The target is a transcriptional regulator from Actinomycetes, or possibly one domain of it.

Target sequence: MSITFQPSDLFEGELDKSLLGPPLADVIGKEIPTRMAIPFTSDDSRILSGVWEADPGLSRWEFLERGEAIHVLEGRMVVTEDGGEPVSVEAGTSAIFPIGWQGTWEIHERIRKFFVIFTR

Starting minibinder: MTQAQFEARKRELLRQLYAAAPRIRDPAVRREFMAGVRKRDADPKANQVMLFKLQMLQLAIERQIREEEAEARAAQ

Predicted complex (target, then binder):
Amino acid sequence: MSITFQPSDLFEGELDKSLLGPPLADVIGKEIPTRMAIPFTSDDSRILSGVWEADPGLSRWEFLERGEAIHVLEGRMVVTEDGGEPVSVEAGTSAIFPIGWQGTWEIHERIRKFFVIFTR
Amino acid sequence: MTQAQFEARKRELLRQLYAAAPRIRDPAVRREFMAGVRKRDADPKANQVMLFKLQMLQLAIERQIREEEAEARAAQ
Repeated sequence: MSITFQPSDLFEGELDKSLLGPPLADVIGKEIPTRMAIPFTSDDSRILSGVWEADPGLSRWEFLERGEAIHVLEGRMVVTEDGGEPVSVEAGTSAIFPIGWQGTWEIHERIRKFFVIFTR
Repeated sequence: MTQAQFEARKRELLRQLYAAAPRIRDPAVRREFMAGVRKRDADPKANQVMLFKLQMLQLAIERQIREEEAEARAAQ
């Protein structure tokens, strides 16, 4: 049976509202409010998919035991892998953070993204 | 999943985390992980996002233990 959802259509009463923080990421400076829903999780919990939204801010992400593929629906951020060059990610961009990716996300305009998280 | 199933799954993940986190040898890292587990335990939410956060804590704790065991073997 397929699982469908509309990532462009966020219902506040259906989203988990929180602050960005461990174990997902470490915030640098001011707090970053987030909203998230995960309508799909595989039986073995190795694949998760849903919608994530976050306000502007700076954070460090260490994908040591997971990776993430995203498609951005709204907003803009710059992601920089350690030792690498900044990469612009905005509405219409797909990005893949393989297992092992470490770096920073600098959100300039509120991000809303579809995501798939995968673990080994 | 029903709300009762989410609550049962949350309890089971917390049980596993409380059993695993004390095995971390580095005291500062152990305190940090224990605080994270307690924070999630204190949160009344039991939904898929909570289960995801607990799963990520579990993976991080297991990695820390694995790294510490590898370091201990290398020091022999």

All structures and effects on binding described here are computed, and none is measured.

A35E+Q48M is made on the starting design, which serves as the parent, the best design so far. Binder Ala35 has no steady target contact, while Gln48 packs against target Ile38 and hydrogen-bonds to Thr41. The variant has far lower predicted affinity than the parent. No reliable bound structure emerges. Methionine probably cannot replace the amide's hydrogen bond, though Glu35 may also contribute.

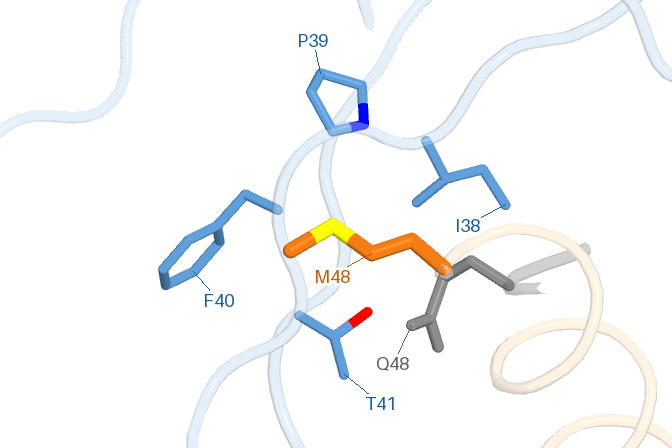
Q48M beside target Ile38 and Thr41, with the old side chain gray, the new one orange and target residues blue. Dashes in these pictures mark polar contacts in a single prediction; the text counts only contacts that most of the models share.

Q48T+F52L changes binder Gln48 together with Phe52, which rests on target Leu24, Met36, Ile38, Leu48 and Ile117. If both are applied, predicted binding falls sharply. Thr48 gives up target Thr41 and hydrogen-bonds to Asp16, which loses its bonds to binder Lys45 and Asn47. Leu52 no longer reaches target Leu48 or Ile117. New contacts elsewhere apparently cannot make up for a rearranged polar network and a less well filled hydrophobic patch.

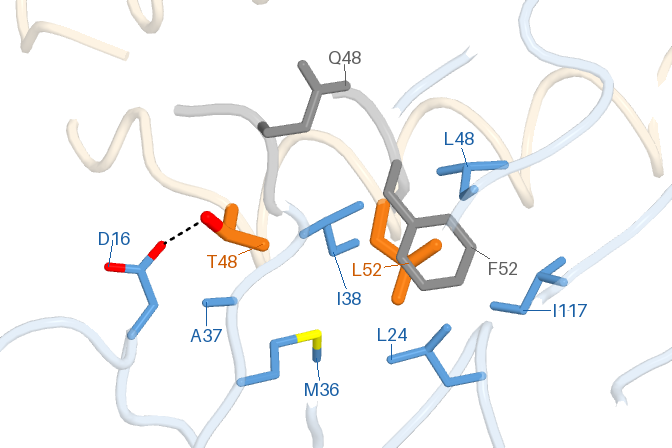
Q48T+F52L among target Asp16, Leu24, Met36, Ile38, Leu48 and Ile117.

A60K replaces a binder alanine in helix 3 that makes no steady target contact. Put simply, the model has this binder sticking far less tightly. Its placement on the target becomes uncertain. Lost contacts cannot explain this, but a long, charged side chain may fit poorly near target Pro22 and Pro23.

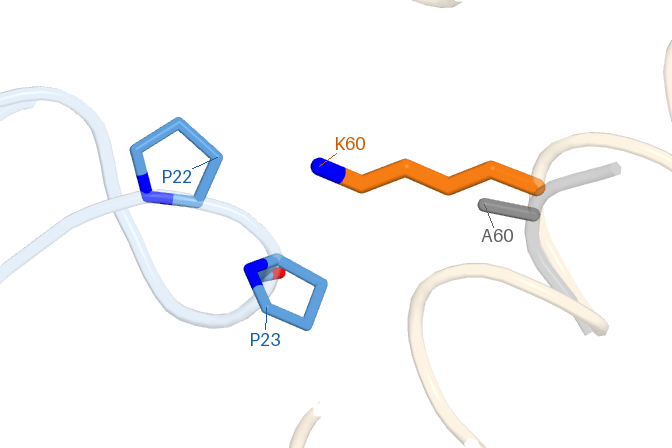
A60K laid onto the parent's pose, near target Pro22 and Pro23.

Q5E alters binder Gln5, in helix 1 and out of contact with the target. With Q5E in place, the binder is predicted to roughly match the parent, which is retained. Glu5 makes no steady contact either, so the charge is probably too remote to matter.

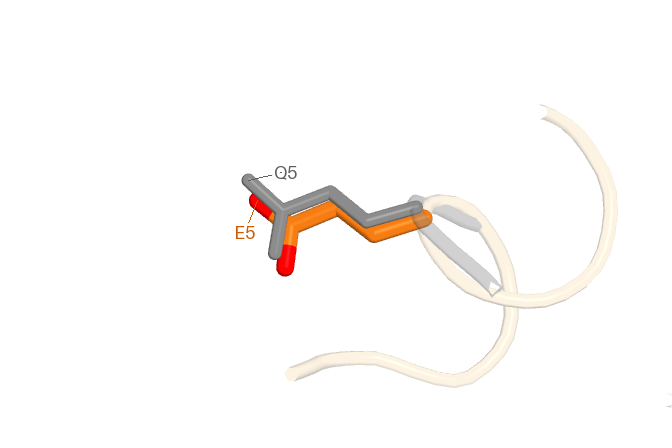
Q5E, with no target residue close enough to draw.

V49W+Q58Y replaces binder Val49, which packs against target Asp16, Met36 and Ile38, and Gln58, which has no steady partner. With this pair, the binder is expected to bind much less tightly. Tyr58 stays off the target. Trp49 gains target Ser18 and Leu24 but loses Ile38, while binder Lys53 lets go of target Ser18 and binder Leu57 of target Pro23. The bulky indole plausibly displaces its neighbors, although it is not tested alone.

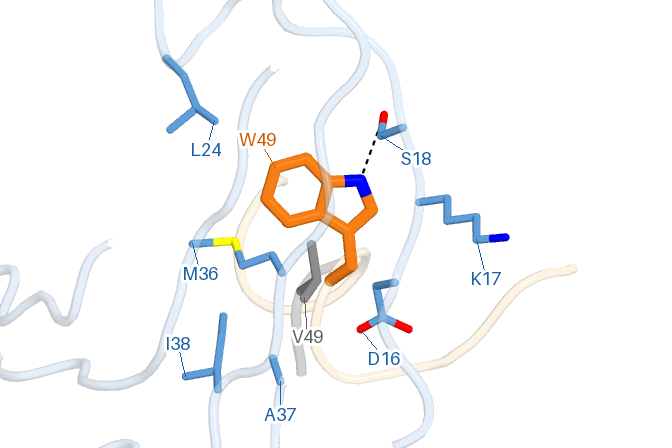
V49W beside target Asp16, Ser18, Leu24, Met36 and Ile38.

Q55M+R63D changes binder Gln55, which grazes target Ser45 and Leu48, and Arg63, which lies against target Leu64 and Glu65 and forms a salt bridge with the latter. The variant's computed affinity comes out far behind the parent's. The model finds no dependable pose. Aspartate would trade the salt bridge for repulsion from Glu65, a likely cause that cannot be separated from Met55.

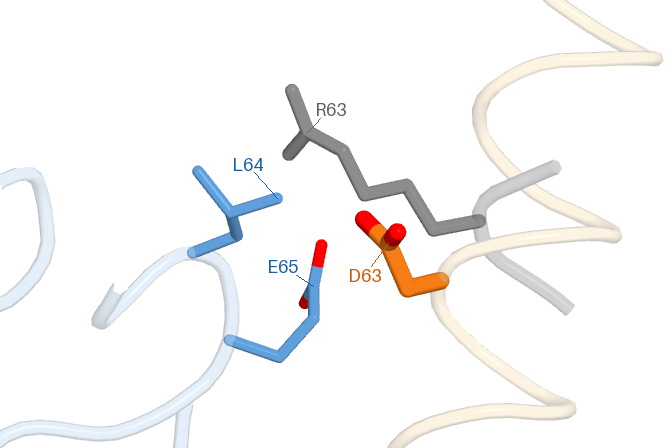
R63D next to target Leu64 and Glu65.

Q48N+V49A shortens two adjacent binder residues that both touch target Ile38. This variant has much lower predicted affinity than the parent. No convincing complex forms in the model. Asparagine keeps the amide but may fall short of target Thr41, and alanine offers less surface to target Met36 and Ile38.

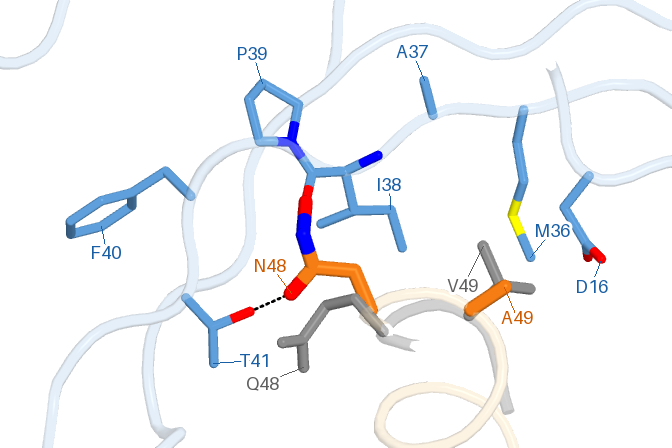
Q48N+V49A facing target Asp16, Met36, Ile38 and Thr41.

L57F+L59I exchanges binder Leu57, on target Pro23, and Leu59, on target Glu65 and Thr119. If both are applied, predicted binding stays about flat, and the parent is kept. Phe57 covers Pro22 as well as Pro23, and Ile59 retains both partners. These sites seem to accept other sizable hydrophobic side chains.

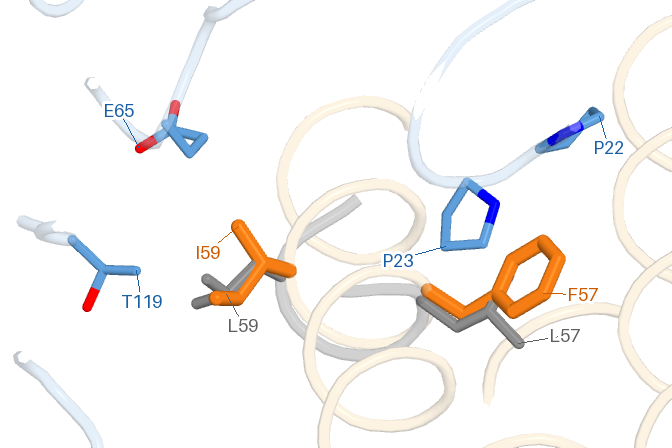
L57F+L59I with target Pro22, Pro23, Glu65 and Thr119.

K45R+Q48M pairs the methionine substitution at binder Gln48 with one at loop residue Lys45, which forms a salt bridge with target Asp16 and hydrogen-bonds to the Lys17 backbone. In short, this binder is predicted to hold the target far more loosely. Its pose is unresolved. Suspicion falls on Met48, shared with A35E+Q48M, but Arg45 may add to the loss.

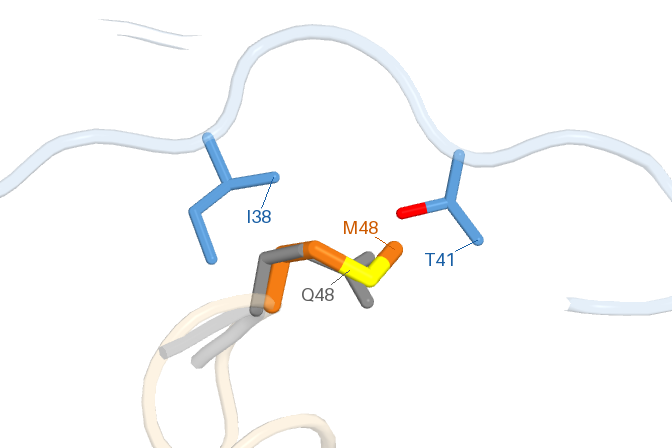
Q48M near target Ile38 and Thr41.

R40K+K45R swaps the basic side chains at binder Arg40, which hydrogen-bonds to the target Pro22 backbone, and Lys45, the partner of target Asp16. With both in place, the binder is predicted to underperform the parent. Lys40 has no steady contact, Arg45 turns to the target Gly13 backbone, and binder Asn47 loses its bond to target Asp16. Keeping the charge does not preserve the geometry, and the loosened hold on Asp16 may be the cost.

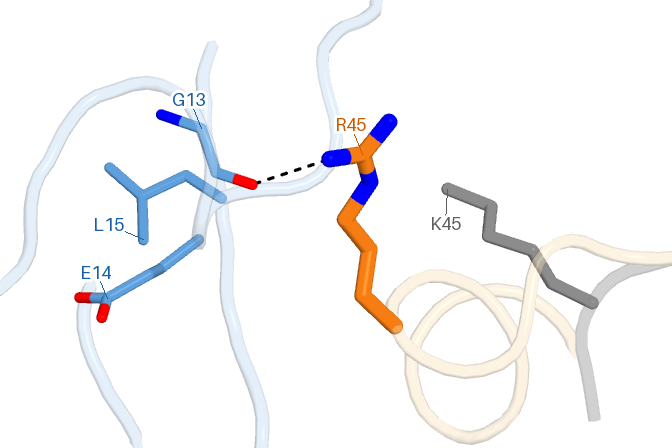
K45R near target Gly13, Glu14 and Leu15, with the parent laid onto the new pose.

N47A+F52M replaces binder Asn47, hydrogen-bonded to target Asp16, and Phe52, on the hydrophobic patch. With these substitutions, far weaker binding is expected. Ala47 merely packs against Asp16, and Met52 misses target Ile117. Binder Lys45 also loses its salt bridge and Gln48 its hydrogen bond, although Arg9 gains one to target Ser45. As with Leu52, the patch seems less well filled, but the simultaneous polar losses could matter as much.

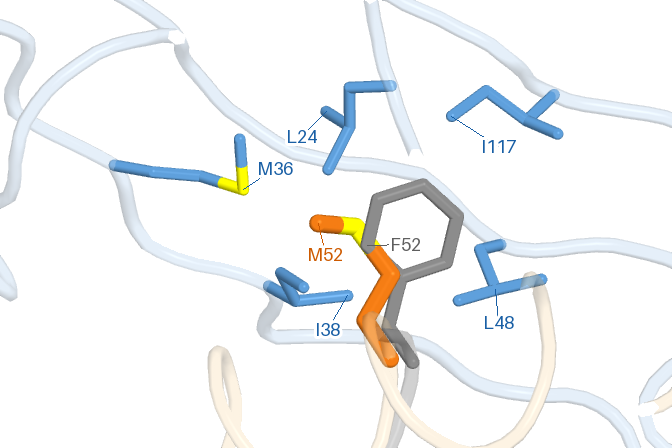
F52M against target Leu24, Met36, Ile38, Leu48 and Ile117.

R63Y changes only binder Arg63, the partner of target Leu64 and Glu65. Set against the parent, its predicted affinity comes out far behind. The binder has no trustworthy placement. This single substitution suggests that the acidic target loop prefers a long, flexible, positive side chain, which neither tyrosine nor aspartate supplies.

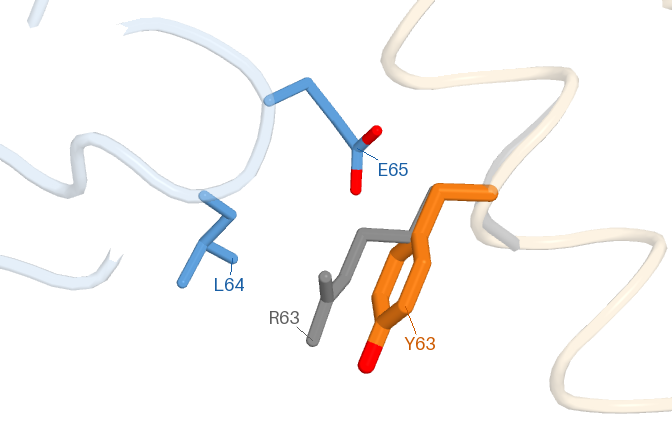
R63Y laid onto the parent's pose, beside target Leu64 and Glu65.

R40Q replaces the binder arginine in helix 2 that bonds to the target Pro22 backbone. The variant has higher predicted affinity and becomes the parent. Gln40 only brushes Pro22 and Pro23, so the hydrogen bond is dispensable. Contacts do not explain the gain, but a neutral residue may sit more comfortably beside these nonpolar rings.

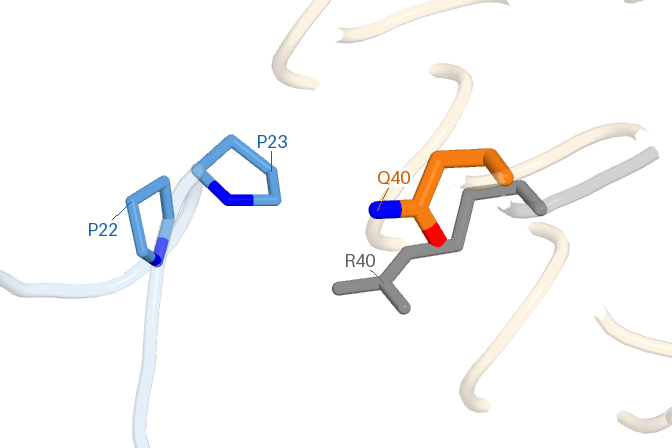
R40Q near target Pro22 and Pro23.

L59A+R66I, made on the R40Q parent, changes binder Leu59, on target Glu65 and Thr119, and binder Arg66, salt-bridged to that same glutamate. If both are applied, predicted binding goes down. Ala59 loses Thr119, and Ile66 has no steady partner. Binder Met56 gains target Leu24, while binder Gln55 loses a hydrogen bond to the target Ser45 backbone. Thinner packing and the missing charge pair could each contribute.

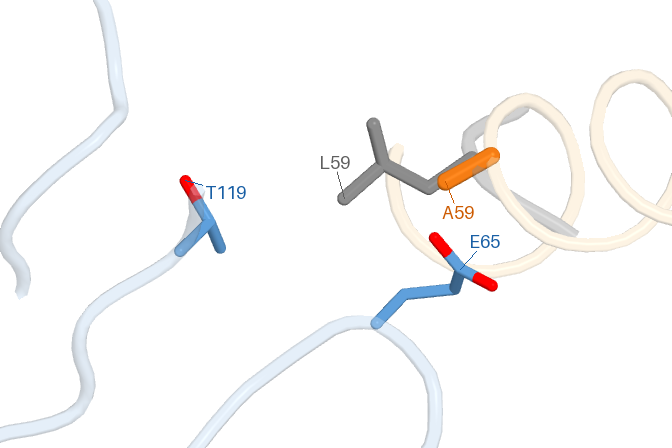
L59A beside target Glu65 and Thr119.

Q16E alters binder Gln16, a helix 1 residue without steady target contact. Put simply, the binder is predicted to stick about as before, and the parent stays. Glu16 also stays clear of the target, probably leaving its charge with little influence.

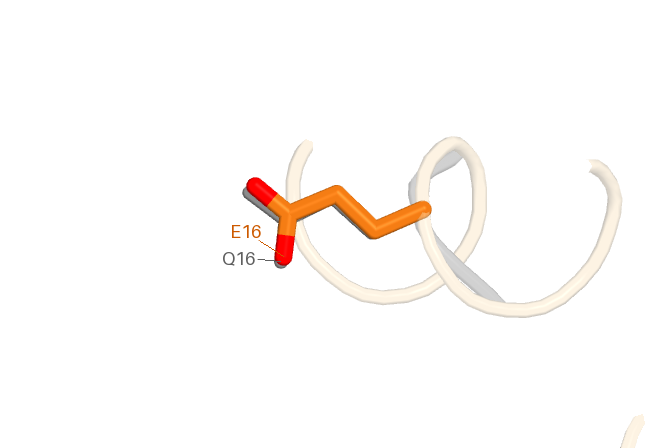
Q16E, with no target residue in drawing range.

Q40F+Q55K replaces binder Gln40, lightly touching the two target prolines, and Gln55, which in this parent bonds to the target Ser45 backbone. With both in place, the binder is predicted to outbind the parent, and it takes over that role. Phe40 packs against target Pro23, while Lys55 has no steady contact. Binder Met56 gains target Leu24, and binder Lys53 leaves Pro23. Aromatic rings pair well with proline, a plausible source of the gain, though neither substitution is isolated.

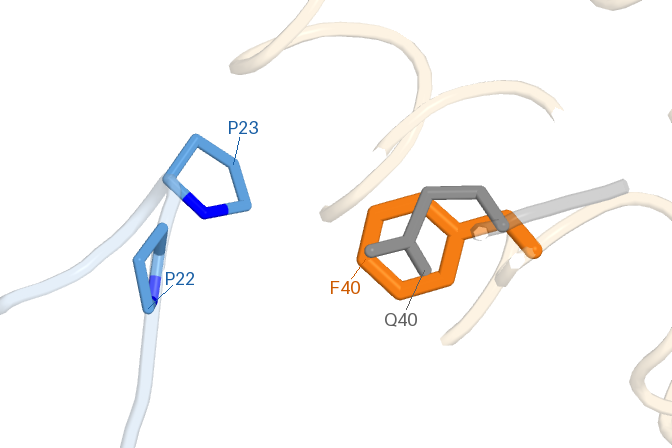
Q40F beside target Pro22 and Pro23.

Q48K, made on the parent carrying Phe40 and Lys55, replaces the binder glutamine that touches target Ile38 and Thr41. With Q48K, the binder is expected to bind far less tightly. Lys48 still packs against Ile38 but bonds to the backbone of target Ile38 and Pro39 instead of Thr41. Binder Asn47, Met56 and Leu57 lose contact with target Asp16, Leu24 and Pro23, respectively. Glutamine's length and neutral amide appear to help seat the whole helix.

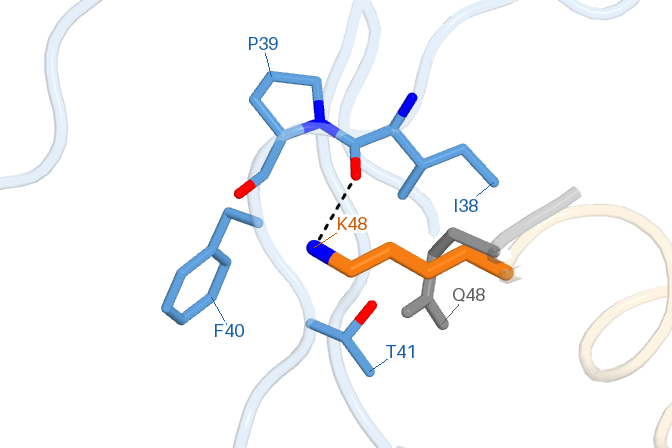
Q48K beside target Ile38, Pro39, Phe40 and Thr41.

The best design overall carries R40F+Q55K relative to the start, with far stronger predicted binding and a confidently modelled interface.

Final sequence: MTQAQFEARKRELLRQLYAAAPRIRDPAVRREFMAGVRKFDADPKANQVMLFKLKMLQLAIERQIREEEAEARAAQ

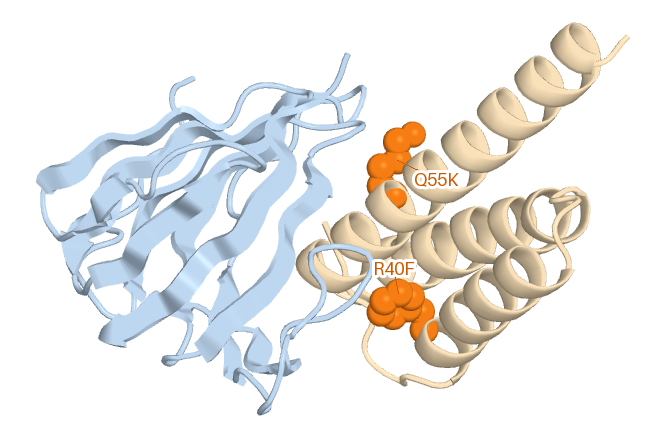
The final complex, with the target pale blue, the binder pale orange and side chains that differ from the start as orange spheres.

The predictions favor a binder whose helix 3 lays Phe52 across target Leu24, Met36, Ile38, Leu48 and Ile117, with a compact Val49 beside it and Gln48 reaching target Thr41. Binder Lys45 and Asn47 should hold target Asp16, and binder Lys53 should bond to target Ser18. Target Pro23 suits nonpolar cover from binder Phe40, Met56 and a leucine or phenylalanine at 57. Around target Glu65, the preference is for binder arginines at 63 and 66, with leucine or isoleucine at 59 reaching target Thr119.

The clearest things to avoid, each tested alone, are lysine at binder position 48 or 60 and tyrosine at 63. Paired substitutions also argue against other replacements at 48, a much larger or smaller residue at 49, leucine or methionine at 52, arginine at 45 and an acid at 63. Glutamate at helix 1 position 5 or 16 makes little predicted difference.